# Shaping an antibody against a translation elongation factor-like protein

A glutamate on a surface strand, with aromatic side chains and several lysines nearby, marks this site on a translation elongation factor-like protein from an Omnitrophica bacterium. The binder is an antibody Fv, with VH and VL each numbered sequentially. All structures and all gains or losses in binding here are computed, not measured.

Target: MIFGLFRKRRTTEELGESIGEITHFFPHVKAAVIKIKKGDVAVGDTLYIKGHTTDFEQKVKSMQANHAPIEKASKGQEIGMKVKSKVRHGDKVYKI

Starting design: VH: EVQLVESGGGLVQPGGSLRLSCAASGYTYRSRDMHWVRQAPGKGLEWIGGINQKSGNTIFSPKFKGRFTISADTSKNTAYLQMNSLRAEDTAVYYCARPRVTTKLAYWGQGTLVTVSS VL: DIQMTQSPSSLSASVGDRVTITCRASSSIEDLQVHWYQQKPGKAPKLLIYSTDDLESGVPSRFSGSRSGTDFTLTISSLQPEDFATYYCQQYEEGITFGQGTKVEIK

Backbone model:
Amino acid sequence: MIFGLFRKRRTTEELGESIGEITHFFPHVKAAVIKIKKGDVAVGDTLYIKGHTTDFEQKVKSMQANHAPIEKASKGQEIGMKVKSKVRHGDKVYKI
Amino acid sequence: EVQLVESGGGLVQPGGSLRLSCAASGYTYRSRDMHWVRQAPGKGLEWIGGINQKSGNTIFSPKFKGRFTISADTSKNTAYLQMNSLRAEDTAVYYCARPRVTTKLAYWGQGTLVTVSS
Amino acid sequence: DIQMTQSPSSLSASVGDRVTITCRASSSIEDLQVHWYQQKPGKAPKLLIYSTDDLESGVPSRFSGSRSGTDFTLTISSLQPEDFATYYCQQYEEGITFGQGTKVEIK
Repeated sequence: MIFGLFRKRRTTEELGESIGEITHFFPHVKAAVIKIKKGDVAVGDTLYIKGHTTDFEQKVKSMQANHAPIEKASKGQEIGMKVKSKVRHGDKVYKI
Repeated sequence: EVQLVESGGGLVQPGGSLRLSCAASGYTYRSRDMHWVRQAPGKGLEWIGGINQKSGNTIFSPKFKGRFTISADTSKNTAYLQMNSLRAEDTAVYYCARPRVTTKLAYWGQGTLVTVSS
Repeated sequence: DIQMTQSPSSLSASVGDRVTITCRASSSIEDLQVHWYQQKPGKAPKLLIYSTDDLESGVPSRFSGSRSGTDFTLTISSLQPEDFATYYCQQYEEGITFGQGTKVEIK
């Protein structure tokens, strides 16, 4: 890392409150389970996923609950979705 | 809605100095970062550097270290590009751009032209 | 630094054509993502696609992005009159680097 990139050192004030966190990652299919702790997530939303080694944005193109496609999820639900990069347990998820 | 307005461009002689400003409105709390990108006439985009406006931390493309500095005034929601020892090859349109969260530059100003000429 | 080598430098195409623009990364980083921008003369660049294949809000679905190995591709499935512009890719993994641009002109 030649330069200190800002995205790796963002404060909680800059990011706001997370809507949830990563609870599992399936490397074969590059999919993750997200536990929603606050608010909601819908297909079409943009998510930011951040952790010690994780820092990327992606659109929610689809998501699943209980092995079935869903269009919207809220607090208390666990959802599965494809992710663009490796994620780790405990990585925070933000809706932007 | 986020809006960015650059100002401070103009005609300057070689060896001169110029300070550009980038005023932002409609700010979101997702990112306090601001980046400067320039484009010489007929050429491509060239990243100069960026600043986190809260912390004051800066990063620079290796090409621009030494002659250019970046600062911010958070009370005015404004970032600055100080350019010293200007040369003819610094003639360009200078843009400020802001990421939404990462380094995807989702918001751009209209640009301000700097012409370095005798 | 990761360099992005963009090709072609320019192309001529007709309305309705399928257009493909490629950026090749100098390094084979597995999770590398790129962004794509459109720029019209006298205007600031406009973000089209982020994170390789996600459309920015308000961007028409005829634009798409993909990756194969170190090659990242922007595709316009059916070129429209408003799509004649210069296109840039951008990486951000090791600093910020733009490709040199691809000008899409009317044939």

## VH T to R at position 102; VL G to I at position 95

How does predicted affinity change with these edits? It falls. In CDR-H3, T102 packs against target Y48, F56 and E57 and hydrogen-bonds to E57. Arginine trades all this for a salt bridge to target D55 and a bond to the F6 backbone, apparently a poor exchange. Neither residue at VL 95 makes steady contact.

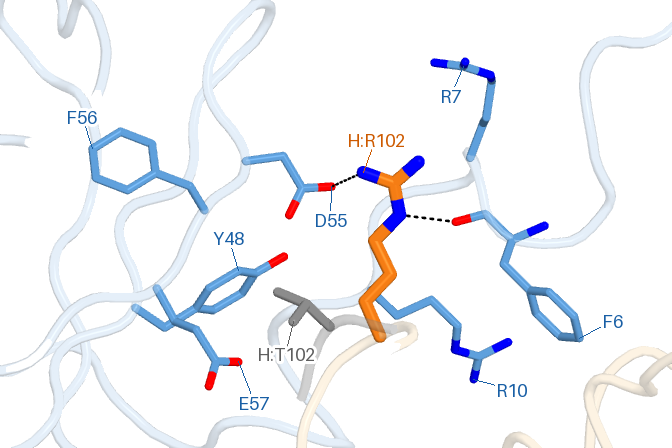
VH T to R at position 102 near target Y48, D55, F56 and E57, with the old side chain gray, the new one orange and target residues blue. Dashes in these pictures mark polar contacts in a single prediction; a bond that most other predictions lack is treated as absent in the text.

## VH Y to R at position 29, S to G at position 31 and T to E at position 102

Could these edits boost binding? No, predicted binding drops sharply, and no reliable pose emerges. The two CDR-H1 residues only graze the target beforehand. Glutamate at 102 would face target D55 and E57, so repulsion is a plausible cause.

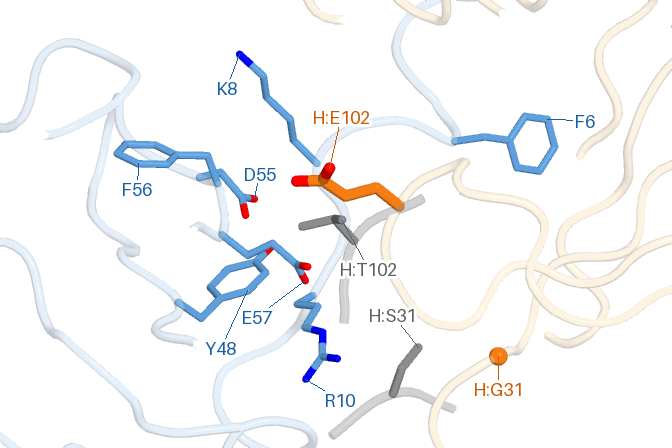
VH T to E at position 102 and S to G at position 31, with target R10, D55 and E57.

## VL D to L at position 54 and L to F at position 55

Does this pair loosen the hold? Yes, the predicted hold is much weaker, and the pose becomes uncertain. In CDR-L2, D54 forms salt bridges with target K61 and K84, which leucine cannot do. L55 bonds to target K59 through its backbone, which phenylalanine could in principle preserve.

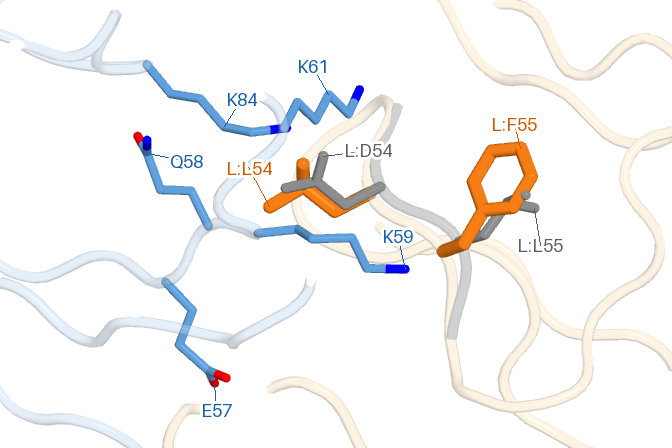
VL D to L at position 54 and L to F at position 55, laid onto the earlier pose beside target K59, K61 and K84.

## VL Y to F at position 50 and Y to E at position 92

Is the result a better or a worse binder? A better one, by prediction, and it becomes the best design so far. Framework F50 gives up tyrosine's contacts with target T46, including a hydrogen bond, but still packs against E57 and Q58. VL E92 has no steady partner. VH R100 and T103 gain bonds to target E57 while VH D33 loses its salt bridge to R10, so the benefit may be indirect.

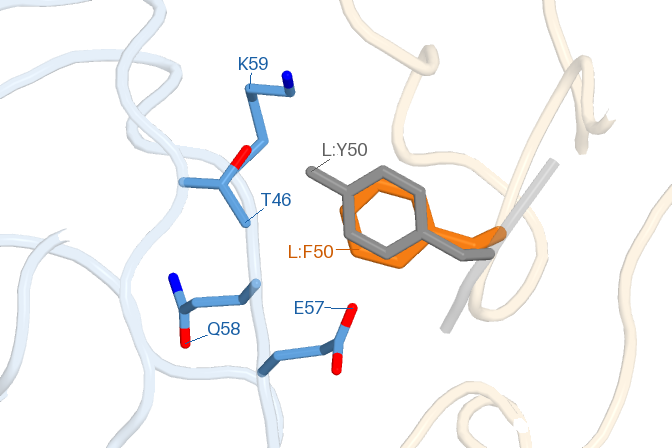
VL Y to F at position 50 beside target T46, E57 and Q58.

## VH V to Y at position 101; VL F to K at position 50 and D to R at position 54

Is the effect on predicted affinity positive, negative or null? Strongly negative, with no dependable pose. VH V101 nestles against target Y48 and I96, where tyrosine may be too bulky. The VL edits remove a packing ring and an acid, and bring two positive charges toward the target's lysines.

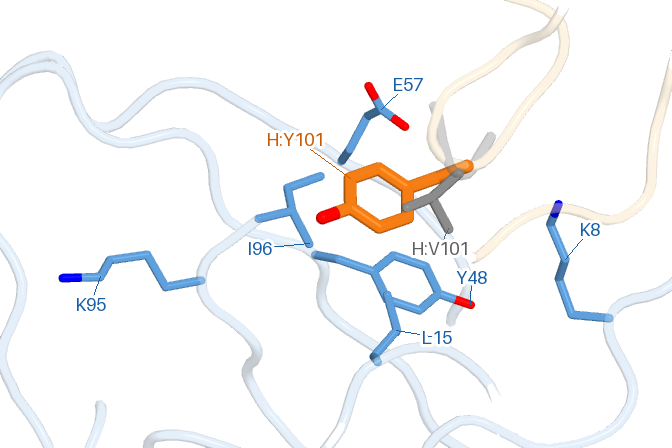
VH V to Y at position 101, laid onto the earlier pose near target Y48 and I96.

## VL D to E at position 31 and F to Y at position 50

What happens to predicted affinity here? It declines. The restored tyrosine packs against target E57 alone, losing Q58 without recovering the T46 hydrogen bond. In CDR-L1, E31 merely brushes target K84, where aspartate has no steady contact.

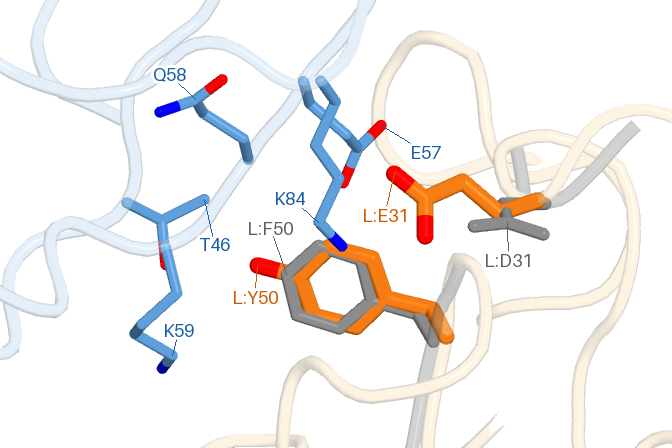
VL F to Y at position 50 and D to E at position 31, with target T46, E57, Q58 and K84.

## VH K to R at position 54, V to T at position 101 and T to I at position 103

Might these edits strengthen binding? No, they are expected to weaken it greatly. T101 keeps target Y48 and bonds to E57, but loses valine's packing on I96. I103 loses both of threonine's hydrogen bonds to target E57, and R54 only skims T11. Swapping the polar and nonpolar roles in CDR-H3 seems to suit this surface poorly.

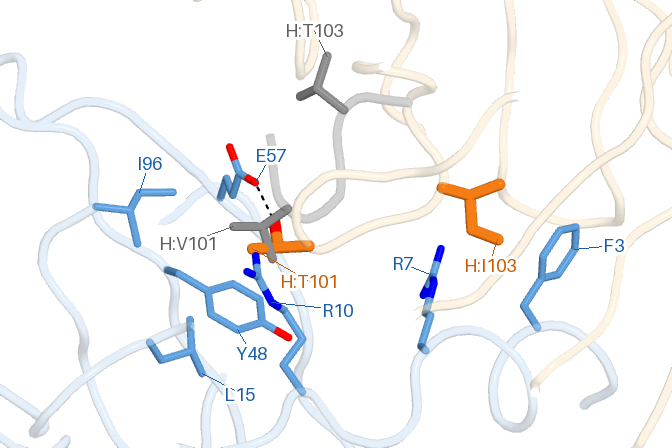
VH V to T at position 101 and T to I at position 103, with target Y48, E57 and I96.

## VH N to E at position 57; VL E to D at position 30

Do these edits reduce the hold? No, the modelled hold becomes firmer, making this the best design so far. In CDR-H2, asparagine rests on target L5. With the pose shifted, glutamate packs against F6 and forms a salt bridge with R9, and VH N52 regains contact with F6. An acid plausibly suits this basic target loop. VL 30 has no steady contact either way.

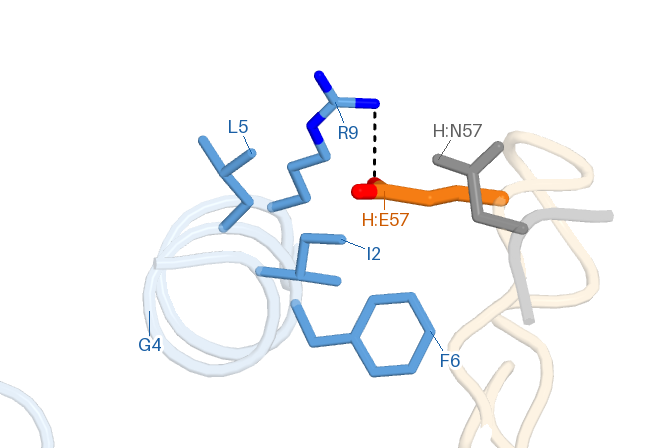
VH N to E at position 57 near target L5, F6 and R9.

## VL D to E at position 31, E to Y at position 93 and G to S at position 95

Does this trio make a better or a worse binder? A better one in the prediction, and all three edits carry forward. Their own contacts explain little: E31 grazes target K30 and K84, S95 grazes L5, and Y93 has no steady partner. Elsewhere, VL I96 gains packing on target L5, and VH E57 swaps its R9 salt bridge for a bond to the R7 backbone.

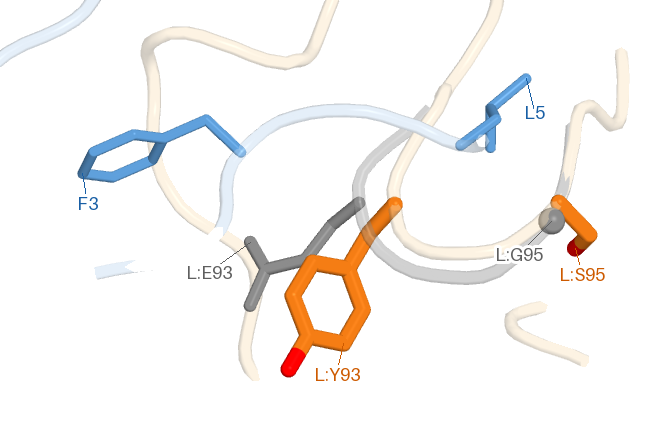
VL E to Y at position 93 and G to S at position 95, with target F3 and L5.

## VH Y to N at position 29 and R to T at position 32; VL D to Y at position 54

Which way does computed affinity move? Steeply down, and the model finds no trustworthy pose. The edits remove the groups behind salt bridges on both chains: VH R32 to target E14, and VL D54 to target K61 and K84. VH Y29 has no steady contact to lose.

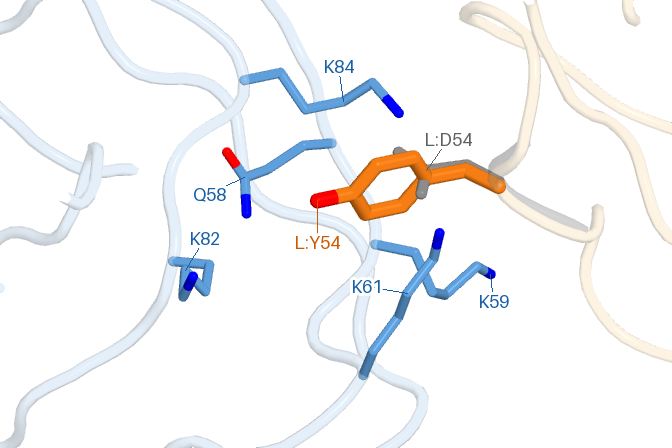
VL D to Y at position 54, laid onto the earlier pose among target K59, K61 and K84.

## VH G to A at position 50; VL F to A at position 50 and D to E at position 54

How does predicted affinity respond? It falls a long way, leaving no convincing pose. Alanine cannot replace the VL F50 ring lying across target E57, Q58 and K59, and in VH it adds a methyl near target F6. VL E54 keeps the charge but may reach too far, though the accompanying edits obscure its role.

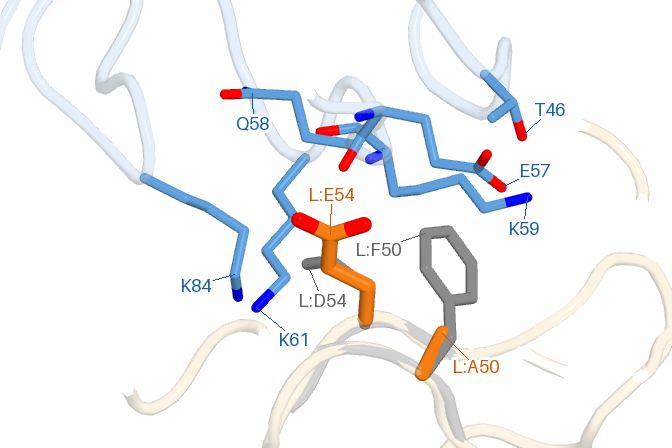
VL D to E at position 54 and F to A at position 50, laid onto the earlier pose near target E57, Q58, K61 and K84.

## VH R to S at position 30 and I to F at position 59; VL S to F at position 57

Could this combination improve predicted binding? No, predicted binding is greatly reduced. VH I59 packs against target L5 and F6, whereas phenylalanine meets F3 instead. The pose shifts and VH D33, N52 and E57 all lose F6, suggesting that the larger ring displaces the target loop. VL 57 also loses its hydrogen bond to target K59, and VH 30 its faint touch on E14.

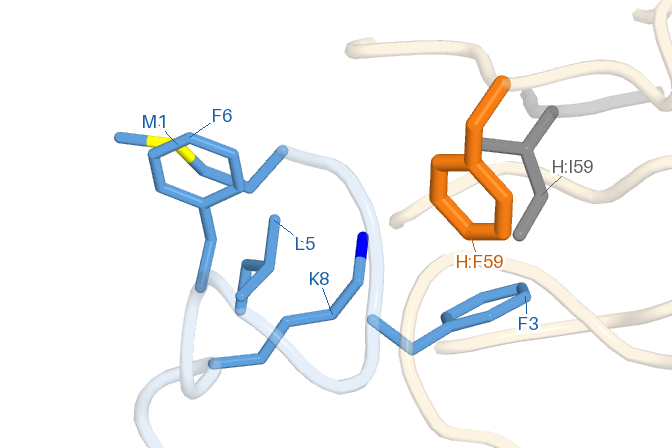
VH I to F at position 59 near target F3, L5 and F6.

## VH V to T at position 101; VL D to S at position 54

Is the hold weakened by this pair? Yes, the predicted hold is far weaker, with no reliable pose. Threonine puts a hydroxyl where valine meets target Y48 and I96, and serine lacks the charge to pair with K61 and K84. An earlier design with VH T101 retains a pose, which casts suspicion on the VL edit.

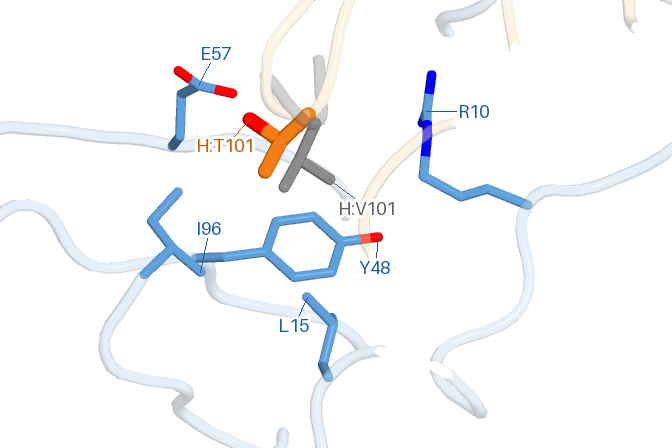
VH V to T at position 101, laid onto the earlier pose beside target Y48, E57 and I96.

## VH I to V at position 59 and T to A at position 103; VL S to T at position 51

Better binder or worse? Worse, as modelled. VH V59 keeps target L5 and F6, and VL T51 adds a hydrogen bond to K84. However, VH A103 holds target E57 through its backbone alone, so the missing hydroxyl may be the cost. VH K104 also loses its packing on target L5.

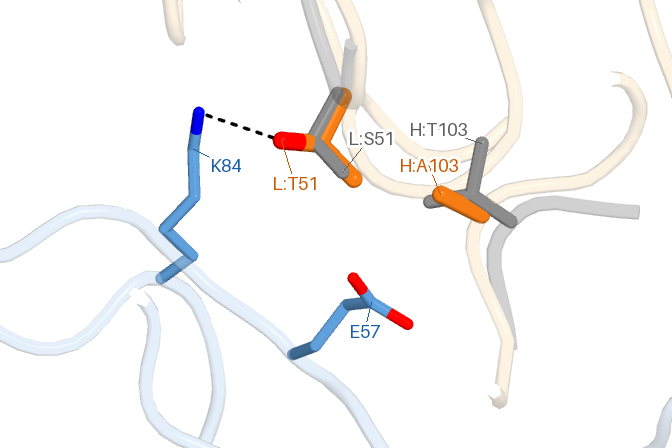
VL S to T at position 51 and VH T to A at position 103, with target K84 and E57.

## VH E to N at position 57; VL S to G at position 95

Are these reversions positive, negative or null for predicted affinity? Strongly negative. VH E57 packs against target F6 and R7 and bonds to the R7 backbone, while asparagine only skims L5 and F6. VL 95 touches the target lightly either way. VH T102 also loses target F56 and a bond to E57, suggesting that the two patches depend on each other.

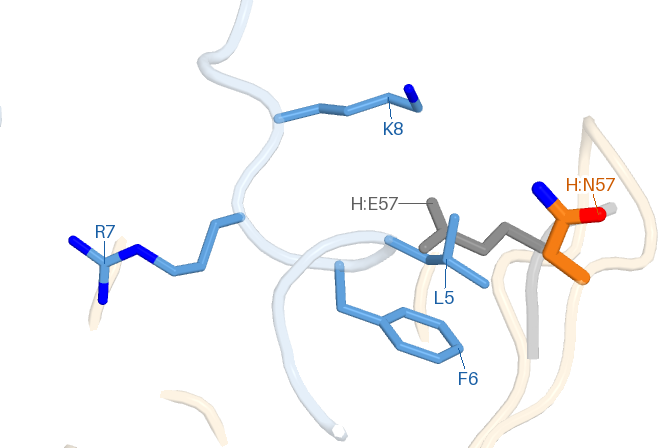
VH E to N at position 57 near target L5, F6 and R7.

## What this target wants

The best design overall carries VH N to E at position 57, plus VL E to D at position 30, D to E at position 31, Y to F at position 50, Y to E at position 92, E to Y at position 93 and G to S at position 95. Its predicted binding is far better than the start's, and its modelled interface is confident.

Final design: VH: EVQLVESGGGLVQPGGSLRLSCAASGYTYRSRDMHWVRQAPGKGLEWIGGINQKSGETIFSPKFKGRFTISADTSKNTAYLQMNSLRAEDTAVYYCARPRVTTKLAYWGQGTLVTVSS VL: DIQMTQSPSSLSASVGDRVTITCRASSSIDELQVHWYQQKPGKAPKLLIFSTDDLESGVPSRFSGSRSGTDFTLTISSLQPEDFATYYCQQEYESITFGQGTKVEIK

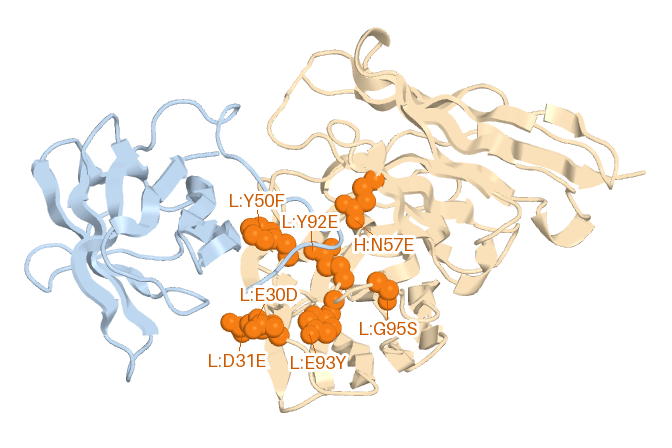
The whole final complex, with the target pale blue, the binder pale orange and side chains that differ from the start as orange spheres.

Every design combines edits, so individual preferences remain inferences. Around target E57 and Y48, the predictions favor VH R100 for a salt bridge, compact nonpolar V101, and small hydroxyl-bearing T102 and T103, with VL F50 lying along the strand.

At target K61 and K84, they favor the short acids VL D53 and D54. Every design that replaces D54 loses its reliable pose. For the target's L5–R7 loop, they favor an acid at VH 57 and a branched aliphatic residue at VH 59, with VL I96 against L5.

They disfavor charge at VH 102, rings at VH 59 or 101, polarity at VH 101, and losing the VH 103 hydroxyl, the VL 50 ring or the VL 54 aspartate.